Minibinder design against a MarR family regulator

The site on this target, a MarR family winged helix-turn-helix transcriptional regulator from Desulfovibrionaceae, posed a problem of mixed chemistry. A binder had to cover aliphatic and aromatic side chains spread over several helices while accommodating the acidic and basic residues beside them.

Target sequence: MLVCSKEESGVSYQLLRVAWLLFDYDKKTHFYGTDKRLFEAEIHLIVAIKENPGFHVAALAQKFGVTKGAVSQLVQKLQKKGMVTKQSDPDNQSKVLLRLTTKGQTAYSTHASFHREFDEKVNKLLEEESEDHVLFLKRFLSTMAQDIESREE

Starting binder, 70 residues: VSEVDRFLARFFRMMARVIKEEVGGDPELREEYRRLVERAASAPPSEYAPLLRELLRLDRKASWARAARN

Computed backbone of the complex, before any changes:
Amino acid sequence: MLVCSKEESGVSYQLLRVAWLLFDYDKKTHFYGTDKRLFEAEIHLIVAIKENPGFHVAALAQKFGVTKGAVSQLVQKLQKKGMVTKQSDPDNQSKVLLRLTTKGQTAYSTHASFHREFDEKVNKLLEEESEDHVLFLKRFLSTMAQDIESREE
Amino acid sequence: VSEVDRFLARFFRMMARVIKEEVGGDPELREEYRRLVERAASAPPSEYAPLLRELLRLDRKASWARAARN
Repeated sequence: MLVCSKEESGVSYQLLRVAWLLFDYDKKTHFYGTDKRLFEAEIHLIVAIKENPGFHVAALAQKFGVTKGAVSQLVQKLQKKGMVTKQSDPDNQSKVLLRLTTKGQTAYSTHASFHREFDEKVNKLLEEESEDHVLFLKRFLSTMAQDIESREE
Repeated sequence: VSEVDRFLARFFRMMARVIKEEVGGDPELREEYRRLVERAASAPPSEYAPLLRELLRLDRKASWARAARN
């Protein structure tokens, strides 16, 4: 008989399972409320364009740790999918500004709604818990994150 | 070996499985993946978090390459 091991039923295993499910979800292509499938990199670029108005290709490349050529290629694919447009920078015509189209805005908003839905589910799971229990949970997660971040290289 | 160390090691292995498929079409990324996995095989627990950060960086490169190809 498979006994659910302490590792599989423990808190650390449950954290691992949640992290894996979120990571795996991001790896799949999704429509994000549009007529085109978007890869993980594409939706992340759409988000970055929306959240960083005025960023040029070079700034986006630095943000993602990829080449300017890689950003330019993905911007072209997003243009082909109807998600972004290019505009001349009125202060520097050698630079190109990026804007979301209506469809690109739909993708952004749909992606953001997934995060809100996740937040709502978490809040519902915790609605019967005392403030002290919720505070303990927050402290536990923060302590674990700090421990991971503080590890030597 | 702490529970955090075990968590990081398991998470690295699970993520590496997915990233292996993403790097398969790019020779440079395949070599980065191979070197990273080789380092991880004998790494002490103090290196687990840095190795995971490197894997996530590789994942981002692979995700961009995959999107560019398709």

The binder's first helix lay along target L16, W20 and F23, and its third reached target F39 and a hydrophobic pocket lined by A41, F64, V66, A70, V71 and L74. All structures and outcomes here were computed, and none was measured. Each variant was built on and compared with the incumbent, the best design up to that point. Edits always name binder residues.

Variant 1. F11Y/R60F/W64K/A67P changed binder residues that touched, respectively, target L16 and A19, target F64, the pocket, and target F39. The modelled interface deteriorated sharply, and no reliable pose emerged. A charge in the pocket or a proline in the helix could have been responsible, but neither was tested alone.

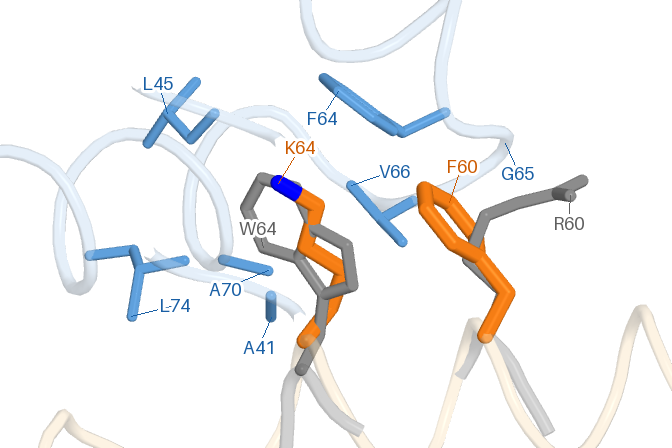
W64K and R60F overlaid on the earlier pose near target A41, F64, V66 and L74, with old side chains gray, new ones orange and target residues blue. Here and below, any dashes link polar atoms that lie close in one sampled model; the description keeps to bonds found in a majority of the models.

Variant 2. M15L replaced a first-helix methionine that rested on target F23. The variant scored level with the incumbent and was not kept. Leucine touched target W20 as well as F23, suggesting that either nonpolar side chain suited this aromatic surface.

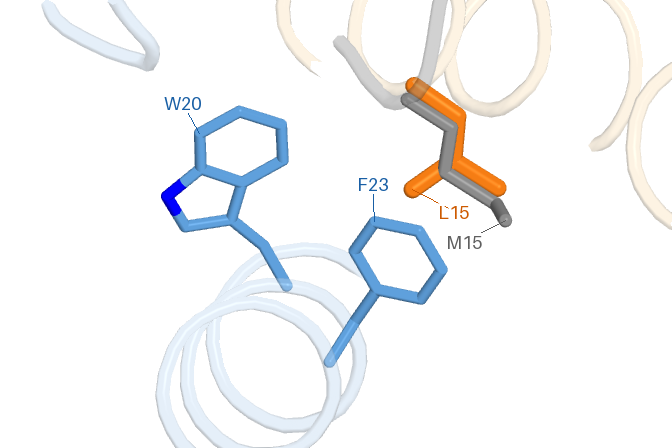
M15L beside target W20 and F23.

Variant 3. V18T/A68I altered a valine lying against target W20 and F23 and an alanine that only grazed target Q73, L74 and K77. It outperformed the incumbent in silico by a wide margin and took its place. Threonine retained the F23 contact, while isoleucine settled against target A70, Q73 and L74. Extra nonpolar coverage at the pocket's edge was a plausible cause, although the two edits were not separated.

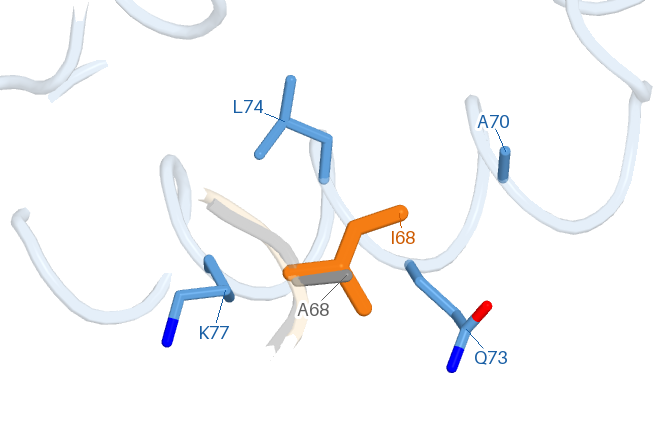
A68I with target A70, Q73, L74 and K77.

Variant 4. S63Y/W64L exchanged the serine hydrogen-bonded to target K27 and E40 and the tryptophan in the pocket. The pair was computed to be strongly unfavorable, leaving no dependable pose. Tyrosine may have crowded a tight polar site, leucine may have underfilled the pocket, or both.

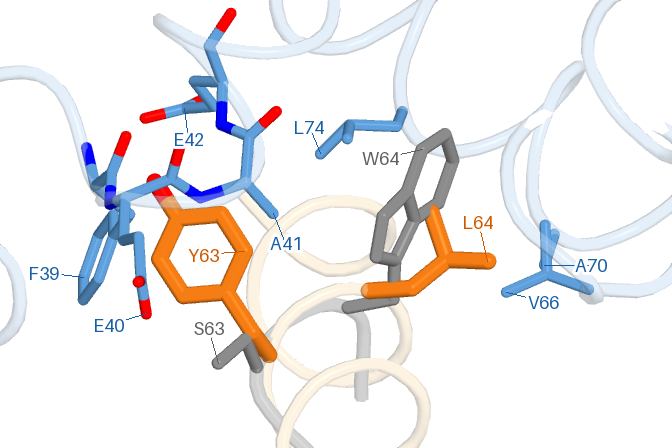
W64L and S63Y overlaid on the earlier pose near target E40, A41, V66 and L74.

Variant 5. F7A/R17E removed a ring that contacted target L15, L16 and M144, along with an arginine that brushed target M1. The computed result was essentially unchanged, and the incumbent stayed. Alanine sat near target S12, Y13 and L16, and glutamate found no lasting partner. Binder E3 and F11 gained contacts while S2 and M14 lost some, so small shifts may have offset the missing ring.

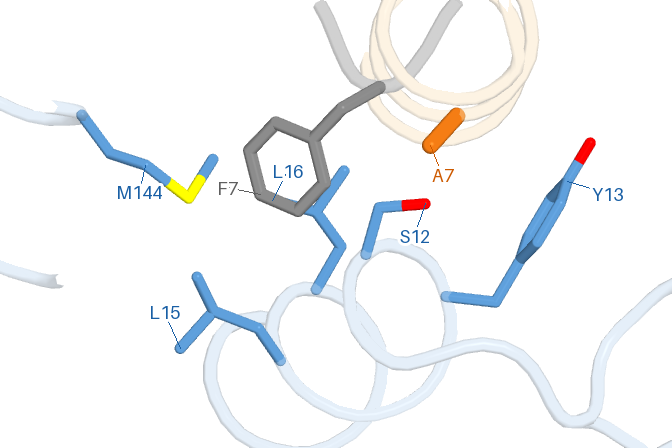
F7A among target S12, Y13, L15, L16 and M144.

Variant 6. R53Y replaced a third-helix arginine that formed a salt bridge with target E152. The modelled interface neither improved nor deteriorated, so the edit was dropped. Tyrosine lay against target I148 and E152, and binder S2 lost its hydrogen bond to target R151. The salt bridge appeared replaceable.

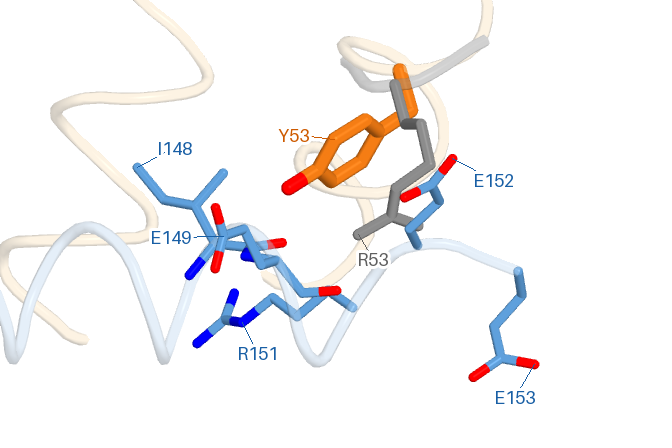
R53Y near target I148, R151 and E152.

Variant 7. M14Y/P45E/D59Q/I68D changed a methionine on target L2, L16 and W20, a proline with no stable contact, an aspartate touching target F23 and paired with K27, and the isoleucine at the pocket's edge. The variant scored far below the incumbent and could not be placed with confidence. Putting a carboxylate beside target L74 and removing the K27 charge pair were both plausible costs, but no single edit could be blamed.

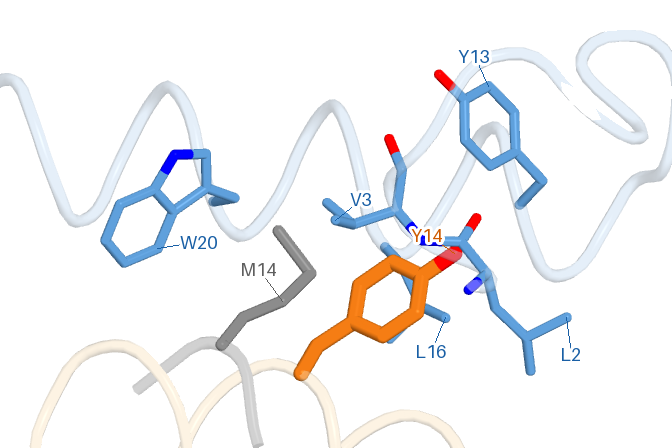
M14Y with target L2, Y13, L16 and W20.

Variant 8. E3G/F11Y edited a glutamate hydrogen-bonded to target S12 and the phenylalanine on target L16 and A19. It tied with the incumbent in silico and was set aside. Glycine lost the contact, while tyrosine kept both of the ring's partners. F11Y was therefore unlikely to explain variant 1 by itself.

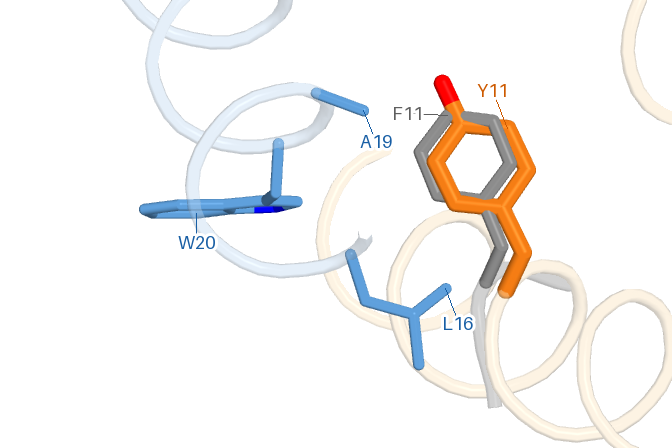
F11Y beside target L16, A19 and W20.

Variant 9. F11H/P50M changed the same phenylalanine and a proline that touched target E153. The pair was computed to be neutral and was not retained. Histidine reached only target L16, and methionine had no consistent partner. New contacts from binder F7, T18 and I19 may have compensated.

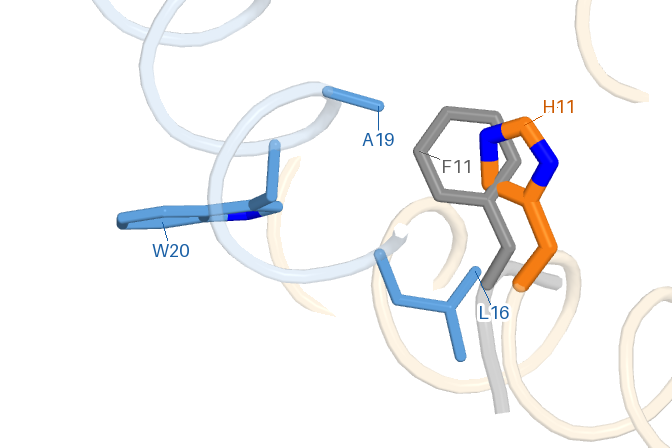
F11H beside target L16, A19 and W20.

Variant 10. R60S shortened an arginine lying against target F64. The variant scored about the same as the incumbent, which remained. Serine hydrogen-bonded to the backbone of that target residue, so neither length nor positive charge seemed necessary here.

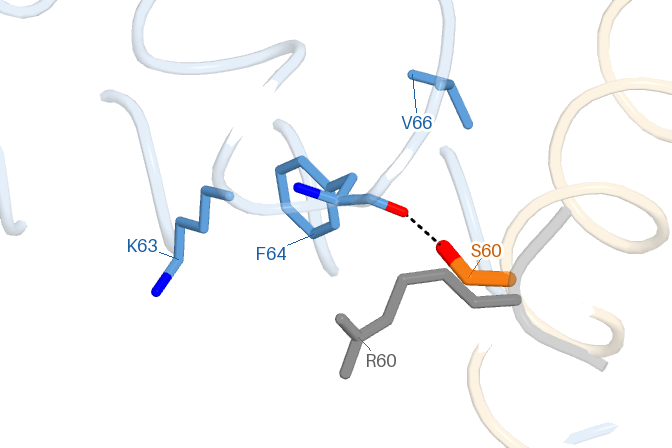
R60S near target K63, F64 and V66.

Variant 11. D5E/F7Y/P50R/R53H altered the salt-bridge partners of target R151 and E152, the ring on target L15, L16 and M144, and the proline by target E153. The modelled interface was no better or worse, and none of the edits was kept. Glutamate preserved the R151 bridge, tyrosine moved toward target S12 and Y13, arginine skimmed R151, and histidine rested on E152. Binder S2 again lost its hydrogen bond, apparently at little cost.

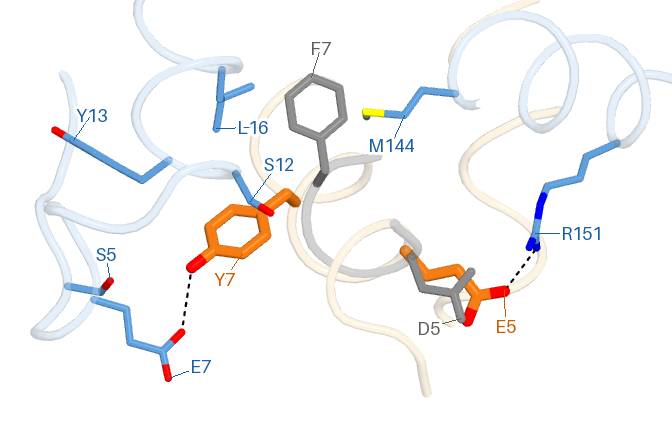
F7Y and D5E with target S12, Y13, L16, M144 and R151.

Variant 12. R17S replaced the arginine that just reached target M1. Performance in silico held steady, and the incumbent stood. Serine made no persistent contact, consistent with a peripheral position. Binder T18, I19 and A49 picked up contacts without evident benefit.

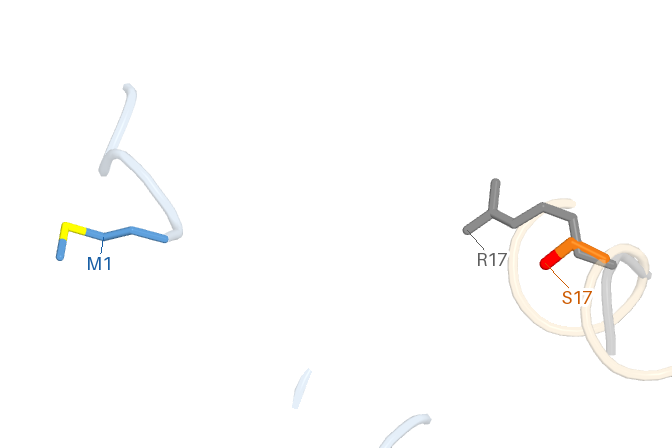
R17S near target M1.

Variant 13. W64F reduced the size of the binder's pocket residue, which touched target A41, L45, F64, V66, A70, V71 and L74. The modelled interface improved, and this became the incumbent. Phenylalanine kept every partner except L45, while binder A67 gained target E42 and D59 lost target F23. The smaller ring, which lacks tryptophan's polar NH, may have seated more comfortably in the nonpolar pocket.

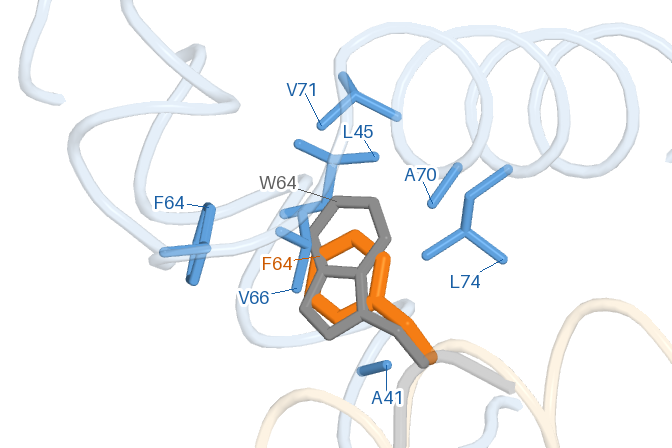
W64F in the pocket of target A41, L45, F64, V66, A70, V71 and L74.

Variant 14. F64M put a flexible chain in place of that pocket phenylalanine. It underperformed the incumbent in silico and was rejected. Methionine no longer reached target A41, though it held the other contacts. Hydrophobicity alone seemed insufficient, and a rigid ring probably filled the space better.

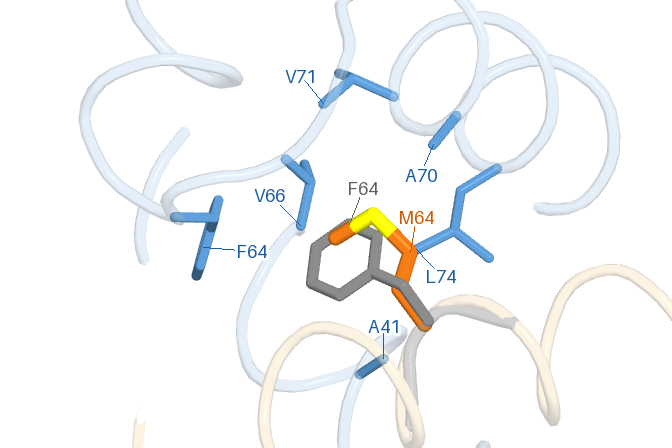
F64M among target A41, F64, V66, A70, V71 and L74.

Variant 15. R53K/N70S changed the arginine paired with target E152 and the terminal asparagine on target F39. The variant scored on a par with the incumbent and was not adopted. Lysine scarcely met E152, again suggesting a dispensable bridge. Serine stayed on F39 and made a backbone hydrogen bond to target K77.

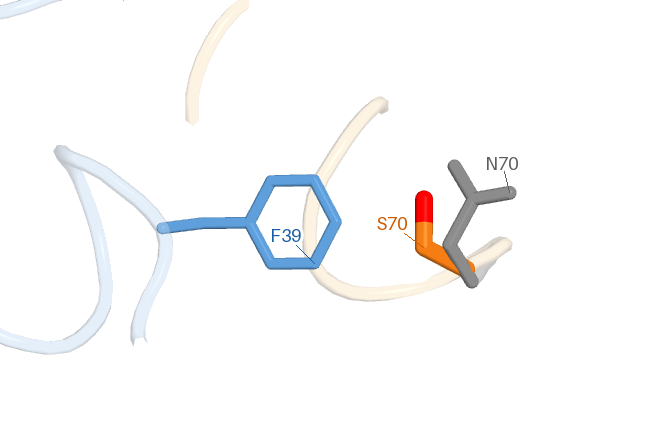
N70S beside target F39.

Variant 16. F11L/E22M replaced the ring on target L16 and A19 and a glutamate that paired with target K27 but sat near target E40. The computed outcome barely moved, leaving the incumbent in place. Leucine kept L16, and methionine lay along K27. Losing the attraction to K27 may have been balanced by relieving the repulsion from E40.

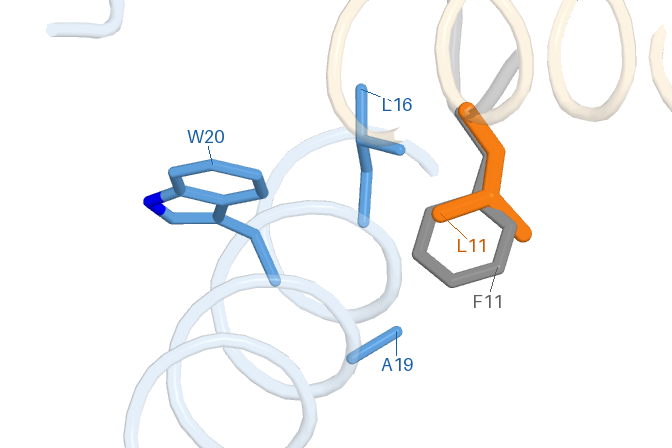
F11L beside target L16, A19 and W20.

Variant 17. V4T/R60V/R66L/N70S edited a valine on target D147, I148 and R151, the arginine on target F64, and two residues on target F39, of which R66 also hydrogen-bonded to the target K27 backbone. The combination scored above the incumbent and replaced it. Threonine kept valine's contacts and added a hydrogen bond to D147. Binder V60 stayed on target F64, and L66 and S70 on F39, though the K27 backbone bond was gone. The new hydrogen bond or the nonpolar side chains against aromatic rings could have helped, but no edit was isolated.

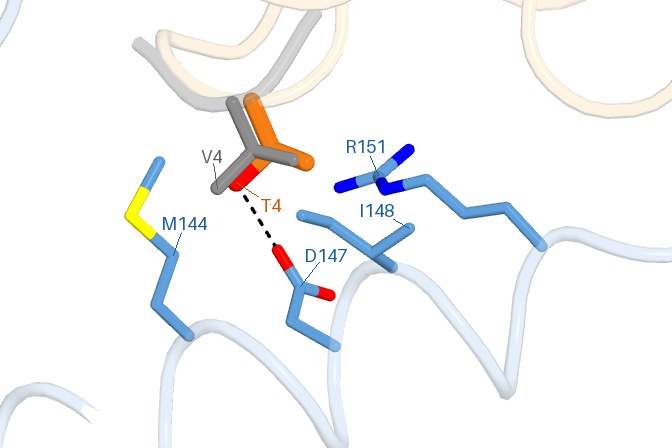
V4T with target M144, D147, I148 and R151.

Variant 17 was the best design overall, carrying V4T/V18T/R60V/W64F/R66L/A68I/N70S. It scored far above the starting binder, with a confidently predicted interface.

Final sequence: VSETDRFLARFFRMMARTIKEEVGGDPELREEYRRLVERAASAPPSEYAPLLRELLRLDVKASFALAIRS

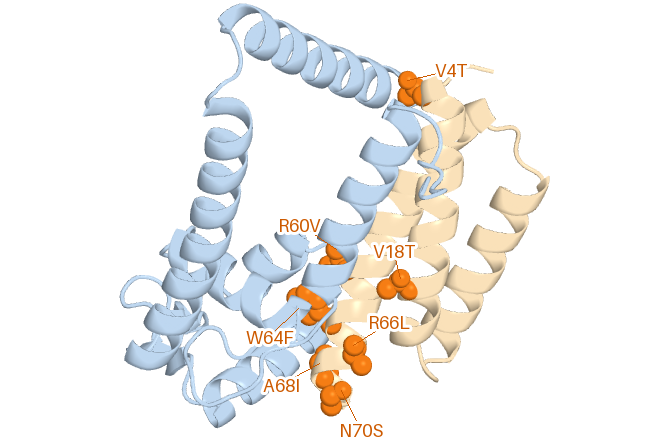
The final complex, with the target pale blue, the binder pale orange and side chains that differ from the start as orange spheres.

The predictions favored, most clearly, an aromatic side chain at binder position 64, where phenylalanine beat both tryptophan and methionine in the target's pocket. They also favored designs with nonpolar residues around it, at binder 68 against target A70 and L74, at 60 against target F64 and at 66 against target F39. Those gains came in combinations, as did the threonines at binder 4, beside target D147, and 18, beside target F23.

The best models retained a largely nonpolar first-helix face over target L16, W20, F23 and I148. They also kept binder S63 hydrogen-bonded to target K27 and E40, and acidic residues at binder 5 and 59 opposite target R151 and K27. Binder positions 7, 11, 17, 50 and 53 accepted varied side chains without predicted gain. The changes to avoid, with the caveat that each failed in company, were lysine or leucine at binder 64, aspartate at 68, proline at 67, a bulky ring at 63 and loss of the charge at 59.